# Fitting a minibinder to FliT

A tyrosine sits in a loop of the flagellar protein FliT from Pontibacillus, beside a stretch of helical surface. That region is the site for a 66-residue helical minibinder. Nothing here is measured; every structure and effect is predicted.

Target sequence: MSQVQKLHEVTSQLYELIQEEPKTEDREEIIEKVNDLLDKREVLLQDIQGPYSEEEKQLGKEIVHMDQYVQERTNALMKQVKMDIARTKKQKSSNQKYTNPYQNVSNYDGMFMDQKK

Starting binder: PSRSRRSDEAVAEELEELIDEGGDEEALDLASEVFRRAWENDNPGGIRAAMAAMTRIARDLLSRLR

Computed backbone of the complex, before any changes:
Amino acid sequence: MSQVQKLHEVTSQLYELIQEEPKTEDREEIIEKVNDLLDKREVLLQDIQGPYSEEEKQLGKEIVHMDQYVQERTNALMKQVKMDIARTKKQKSSNQKYTNPYQNVSNYDGMFMDQKK
Amino acid sequence: PSRSRRSDEAVAEELEELIDEGGDEEALDLASEVFRRAWENDNPGGIRAAMAAMTRIARDLLSRLR
């Protein structure tokens, strides 16, 4: 199995591992598994050499796609865990009011011009 | 005459600076672009720099879950 194929396989395991939201009691086990896979990936990266065949470039595209998804899923899971911890510890008591109105209606229109493109 | 590519070392340094300053989203955007292009350009140094940054960001996120 080529180093690129091994890299793809480890990334696929990360991809599958992070798809499901872990239960609170499984959280530390999932974190350890993710870290172990990241360690394996770092070792494989030391031996990734070019040039790459067309097959290897196709695998690379899949790795890019899966890794972007892993990053998005990890961030989303962290946000959910933080919200669960905050609710468990205490009622959310922060009043997130924008007490500093600033110049929301200044000359820049208060909105970006992305729709006027 | 590449696409304004810096050396792989310069890219790695830029990624590390972004992460050190708490700019994880900016680092992920740069790393993703570098990663994608590195495969197309046969650039193992770019692959390593991009994945190292993404790995570091993931580890930092996971450490906060403990």

Each mutant carries replacements in the binder and is compared with the parent sequence, meaning the best design so far.

## The binder's loop and flanking helices

What is the predicted effect on binding of Glu40 to Met with Asp42 to Gly?

Result: Decline, and a large one. The mutant has no reliable pose. In the parent's loop, Asp42 touches the target's Pro51 and Tyr52, hydrogen-bonds to the Tyr52 backbone and pairs with Lys57, which binder Glu40 only grazes. Losing the aspartate is the likelier cause, though neither replacement is isolated.

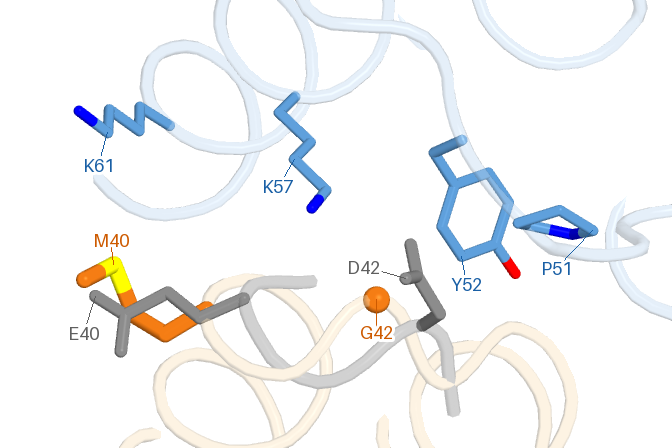
Asp42 to Gly and Glu40 to Met, laid onto the parent's pose near target Pro51, Tyr52 and Lys57, with old side chains gray, new ones orange and target residues blue. Each close-up shows one of several predicted models, with close polar atoms joined by dashes; a bond that most other predictions lack is treated as absent in the text.

Is modelled binding worse or better with Leu28 to Tyr?

Result: Neither; it is about unchanged. On the second helix, leucine rests against the target's Gln71. Tyrosine also reaches target Asp67 and Gln68, hydrogen-bonding to the Asp67 backbone, but these additions bring no clear benefit.

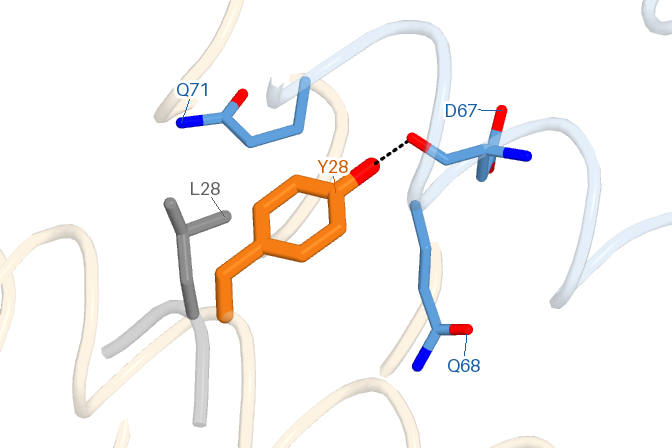
Leu28 to Tyr beside target Asp67, Gln68 and Gln71.

Should the Leu65 to Asp mutant be expected to bind worse than the parent sequence?

Result: Yes, worse. Near the end of the third helix, leucine nestles against the target's Ile31, Met78 and Val81. Aspartate hardly reaches the target, and a short, charged side chain probably suits this oily patch poorly.

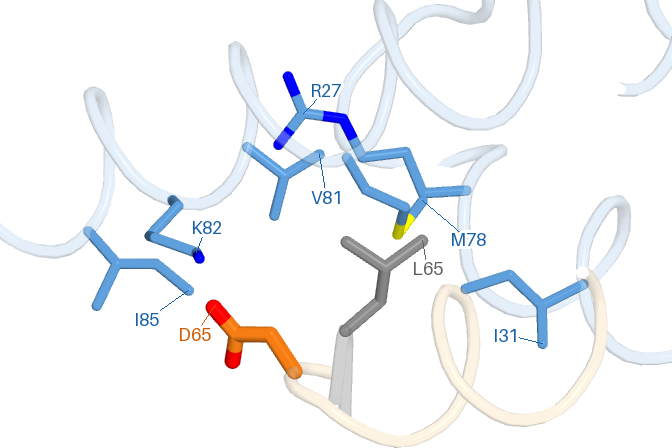
Leu65 to Asp near target Ile31, Met78 and Val81.

What word sums up the predicted effect of Phe35 to Leu with Ile57 to Phe?

Result: Decline. Phe35, on the second helix, covers the target's Ile63 and Val64, whereas leucine keeps only Val64. The new Phe57 reaches target Asn75, but any gain there seems insufficient to offset the lost nonpolar packing.

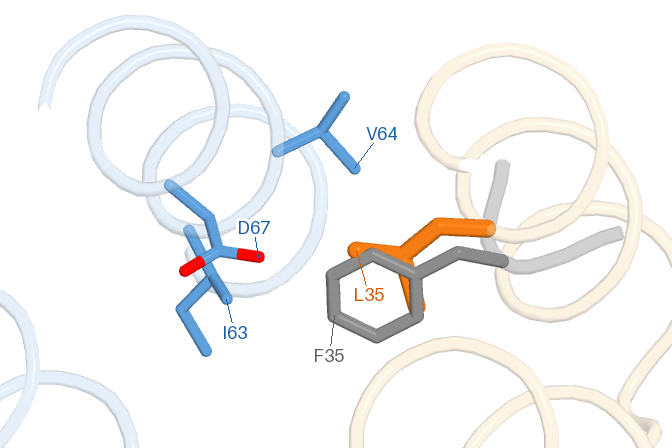
Phe35 to Leu beside target Ile63, Val64 and Asp67.

Is predicted binding worse or better with Ile47 to Thr and Arg64 to Trp?

Result: Worse, with no dependable pose. In the parent's third helix, Ile47 leans on the target's Tyr52, while Arg64 lies against target Met78, close to the like-charged Lys82. Threonine may offer the tyrosine too little nonpolar surface, but either replacement could be responsible.

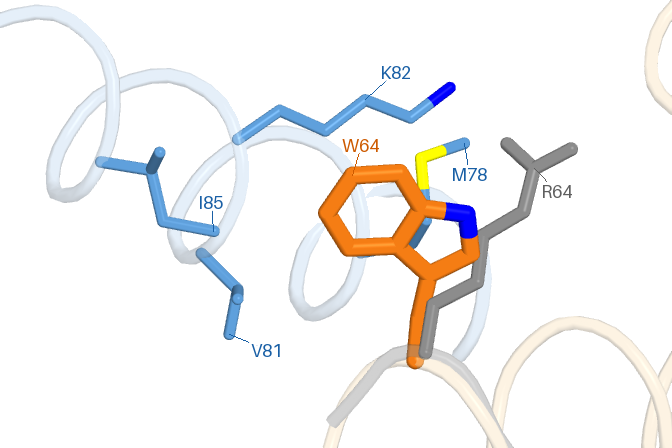
Arg64 to Trp near target Met78, Val81 and Lys82.

## In and around the third helix

Would Ala58 to Leu with Leu62 to Met be expected to weaken binding?

Result: No, the model has it binding better, and this mutant becomes the parent sequence. Alanine scarcely reaches the target, whereas Leu58 fits against its Val34, Leu38 and Thr74. Met62 keeps the old contacts with target Ile31 and Val34. Filling nonpolar space at 58 is a plausible explanation, although the replacements arrive together.

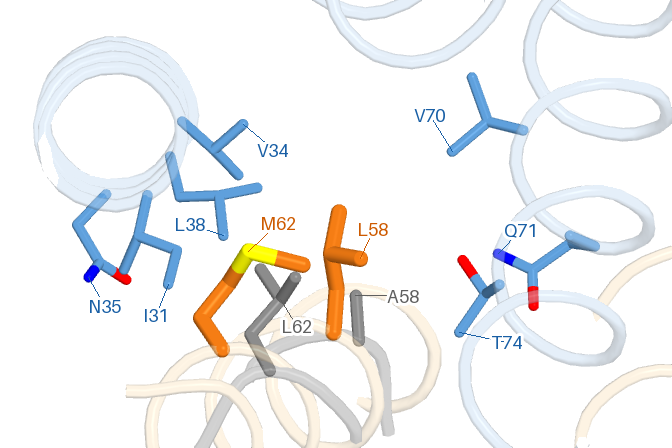
Ala58 to Leu and Leu62 to Met against target Ile31, Val34, Leu38 and Thr74.

What binding change is predicted for Asp24 to Tyr?

Result: None. Both side chains touch the target's Met78 from the second helix, and the ring finds no additional partner. The parent sequence stays.

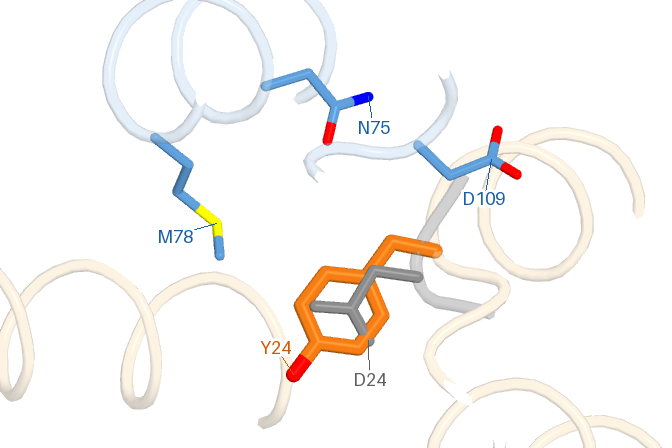
Asp24 to Tyr near target Asn75 and Met78.

Is computed binding worse or better with Met51 to Trp and Thr55 to Tyr?

Result: Much worse. Trp51 trades methionine's contact with target Leu7 for Leu38. Tyr55 hydrogen-bonds to target Asp39 instead of Arg41. Elsewhere, binder Asp42 loses its bond to the target's Tyr52 backbone and binder Leu58 leaves target Val34, suggesting that the added bulk shifts the binder.

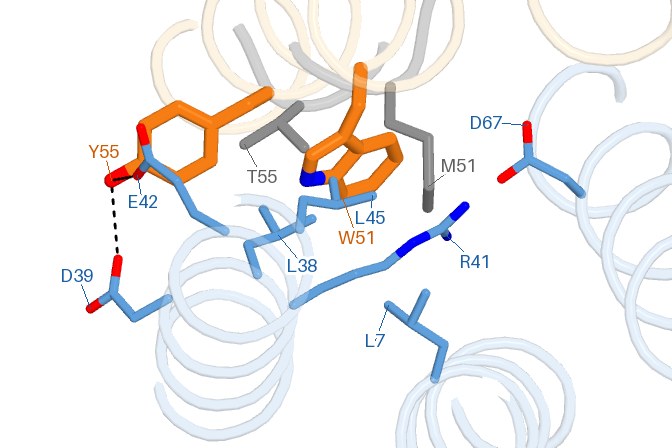
Met51 to Trp and Thr55 to Tyr among target Leu7, Leu38, Asp39 and Arg41.

Should we expect weaker binding from Asp42 to Ile with Leu65 to Glu?

Result: Yes, far weaker in the prediction, which finds no convincing pose. Isoleucine cannot supply the aspartate's polar links to target Tyr52 and Lys57, and glutamate brings charge where leucine meets target Val81. Both ends of the interface may suffer.

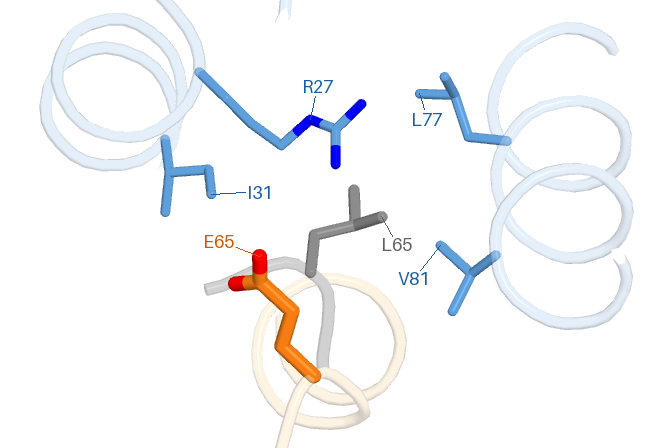
Leu65 to Glu, laid onto the parent's pose near target Ile31, Leu77 and Val81.

Which word describes the modelled effect of Leu58 to Pro on binding?

Result: Decline. Proline still touches the target's Leu38 and Thr74 but misses Val34, and neighbouring binder Arg59 slips off target Leu38. Proline is short and lacks the backbone NH that a helix uses, so it probably disturbs both packing and shape.

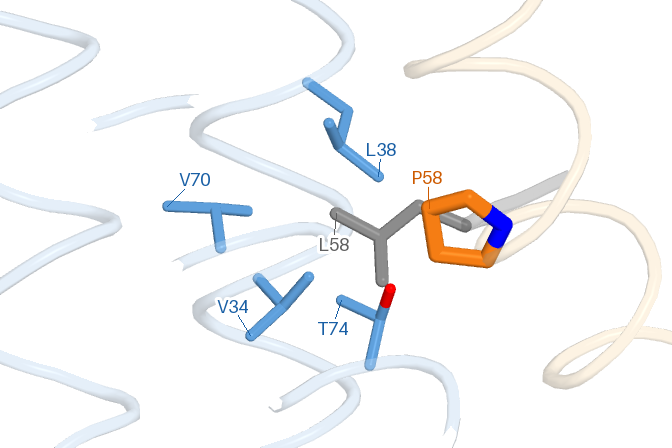
Leu58 to Pro facing target Val34, Leu38 and Thr74.

## Across both contact helices

Is binding predicted to be worse or better with Arg36 to His and Thr55 to Val?

Result: Worse. Histidine gives up arginine's hydrogen bond to target Gln68 and only brushes Val64. Valine keeps threonine's packing against target Leu38 and Glu42, but has no hydroxyl for Arg41. Either loss could matter.

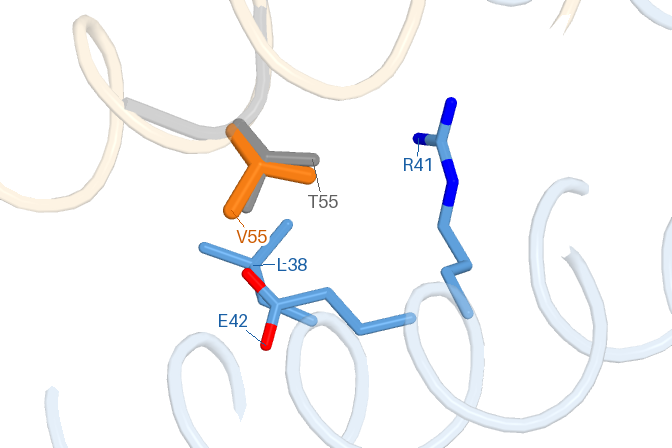
Thr55 to Val beside target Leu38, Arg41 and Glu42.

Should Phe35 to Val with Arg48 to Phe bind worse than the parent sequence in the model?

Result: Yes, far worse, and its pose is uncertain. Valine is probably too small to span the target's Ile63, Val64 and Asp67 as Phe35 does. Phenylalanine cannot reproduce the hydrogen bonds from Arg48 to the backbone of target Leu45 and Ile48. Their shares of the loss are unknown.

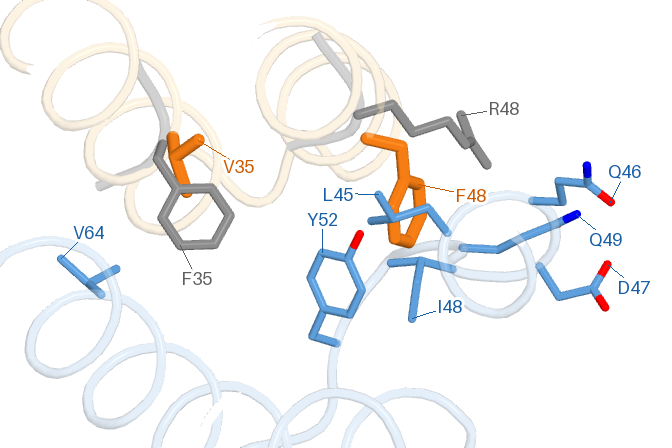
Phe35 to Val and Arg48 to Phe, laid onto the parent's pose near target Leu45, Ile48 and Val64.

How does predicted binding respond to Thr55 to Arg with Met62 to Leu?

Result: Decline, by a wide margin. Arg55 forms a salt bridge with target Asp39 but drops the bond to Arg41, and binder Arg59 loses target Leu38 and Glu42. Leu62 retains methionine's contacts with target Ile31 and Val34, so suspicion falls mainly on crowding at 55.

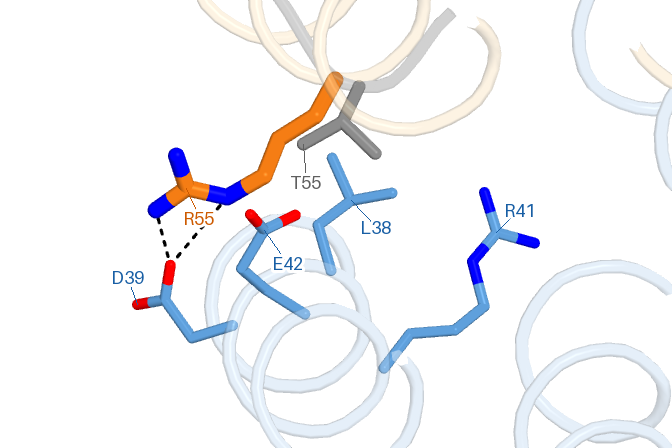
Thr55 to Arg among target Leu38, Asp39, Arg41 and Glu42.

Is modelled binding worse or better with Leu65 to Gln and Arg66 to Asn?

Result: Far worse. Glutamine leaves the target's Val81 and finds no lasting partner. Asn66 touches target Lys82, abandoning arginine's packing on Ile31 and salt bridge to Glu32. The binder's tail appears to lose its nonpolar and ionic holds together.

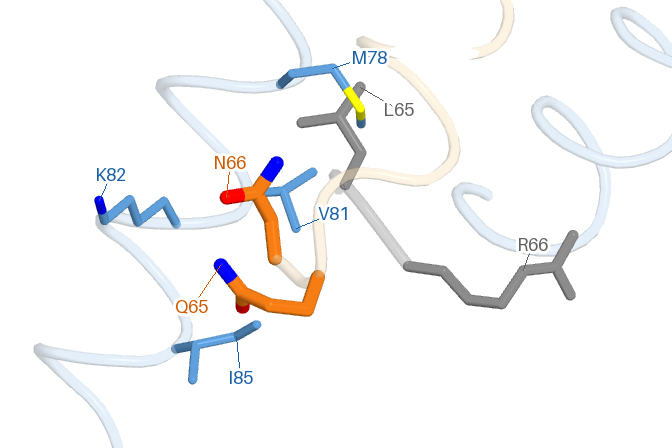
Leu65 to Gln and Arg66 to Asn near target Met78, Val81 and Lys82, with the old binder laid onto the new pose.

Would we expect Arg36 to Leu to bind worse than the parent sequence?

Result: No, it is predicted to bind better and becomes the new parent. Leucine forfeits the hydrogen bond to target Gln68 but keeps Val64 and adds Lys61, while binder Phe35 gains target Gly60. Close nonpolar packing, which histidine fails to provide here, seems worth more than the bond. The gain comes even though binder Asp42 loses its salt bridge to target Lys57.

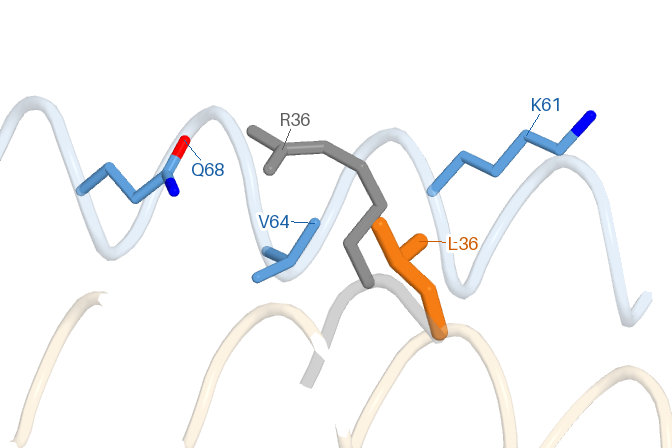
Arg36 to Leu beside target Lys61, Val64 and Gln68.

What verdict gives the computed binding effect of Met54 to Phe with Thr55 to Asn?

Result: Decline. Phe54 repeats methionine's contacts with target Asp67 and Gln71. Asn55 keeps the bond to target Arg41 but loses Glu42, and binder Met62 leaves target Thr74. These modest shifts do not clearly explain the result.

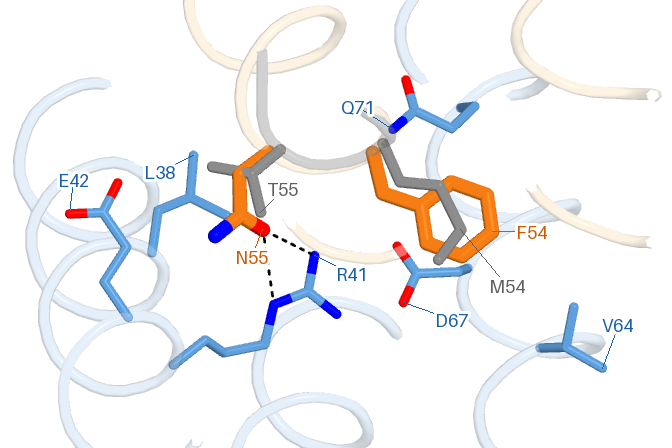
Met54 to Phe and Thr55 to Asn near target Arg41, Glu42, Asp67 and Gln71.

## Polar partners along the site

Is predicted binding worse or better with Thr55 to Ser and Leu61 to Lys?

Result: Better, and both replacements join the parent sequence. Serine keeps the hydrogen bond to target Arg41 while shedding contact with Leu38 and Glu42. Lysine lies along target Thr74 and Met78 as leucine does, and adds hydrogen bonds to Gln71 and Asn75. Its nonpolar stem and polar tip seem suited to this mixed surface, though the credit cannot be divided.

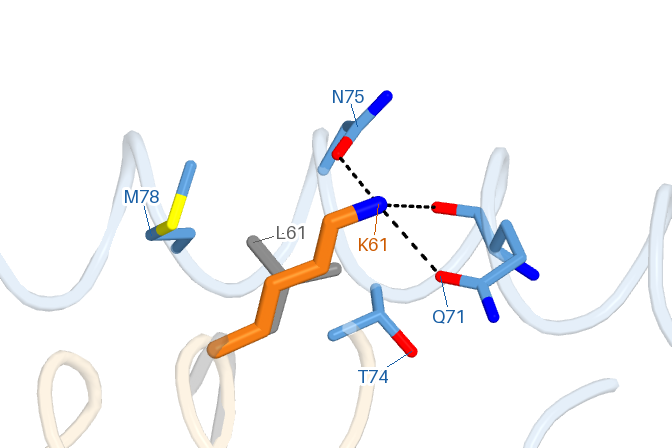
Leu61 to Lys against target Gln71, Thr74, Asn75 and Met78.

Should Asp42 to Ile alone be expected to weaken binding?

Result: Yes, the predicted loss is large. Isoleucine still touches the target's Pro51 and Tyr52, and adds Gly50, but cannot hydrogen-bond to the Tyr52 backbone. Packing apparently cannot substitute for that bond, which fits the earlier glycine and isoleucine mutants too.

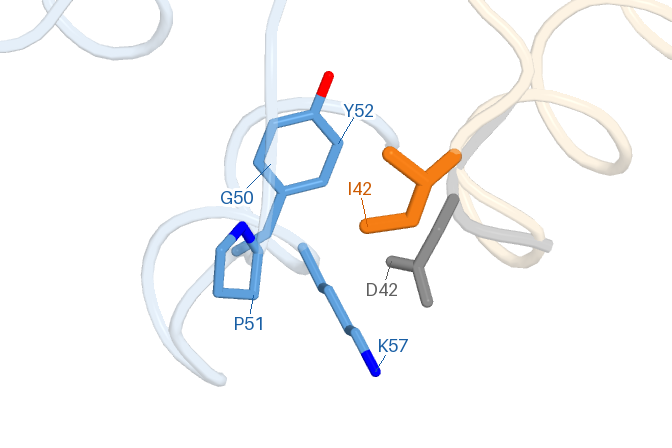
Asp42 to Ile beside target Gly50, Pro51 and Tyr52.

## What FliT wants from a binder

The best design carries Arg36 to Leu, Thr55 to Ser, Ala58 to Leu, Leu61 to Lys and Leu62 to Met. It is predicted to bind far better than the starting binder, with a confidently modelled interface.

Final binder: PSRSRRSDEAVAEELEELIDEGGDEEALDLASEVFLRAWENDNPGGIRAAMAAMSRILRDKMSRLR

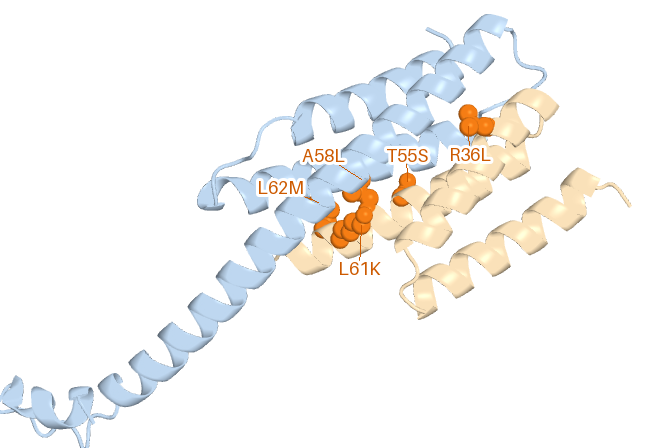
The final complex, with the target pale blue, the binder pale orange and side chains that differ from the start as orange spheres.

The predictions favor nonpolar side chains at key positions on both contact helices: Phe35 and Leu36 over the target's Val64, Leu58 and Met62 against its Val34, and Leu65 on its Ile31, Met78 and Val81. Binder Trp39 and Ile47 flank target Tyr52, and binder Met51 reaches target Leu7 and Leu45.

They also favor well-placed polar groups, most clearly binder Asp42 at the backbone of target Tyr52. Evidence from paired replacements supports a small hydroxyl side chain at 55 for target Arg41, and lysine at 61 for target Gln71 and Asn75. Binder Arg48 bonds to the target's backbone, and Arg59 pairs with its Asp39 and Glu42.

The models argue against removing the aspartate at 42, putting proline at 58, or placing an acidic or polar residue at 65. Less certainly, they discourage shrinking 35 or adding bulk at 51 and 55. Tyrosine at 24 or 28 is tolerated but brings no predicted gain.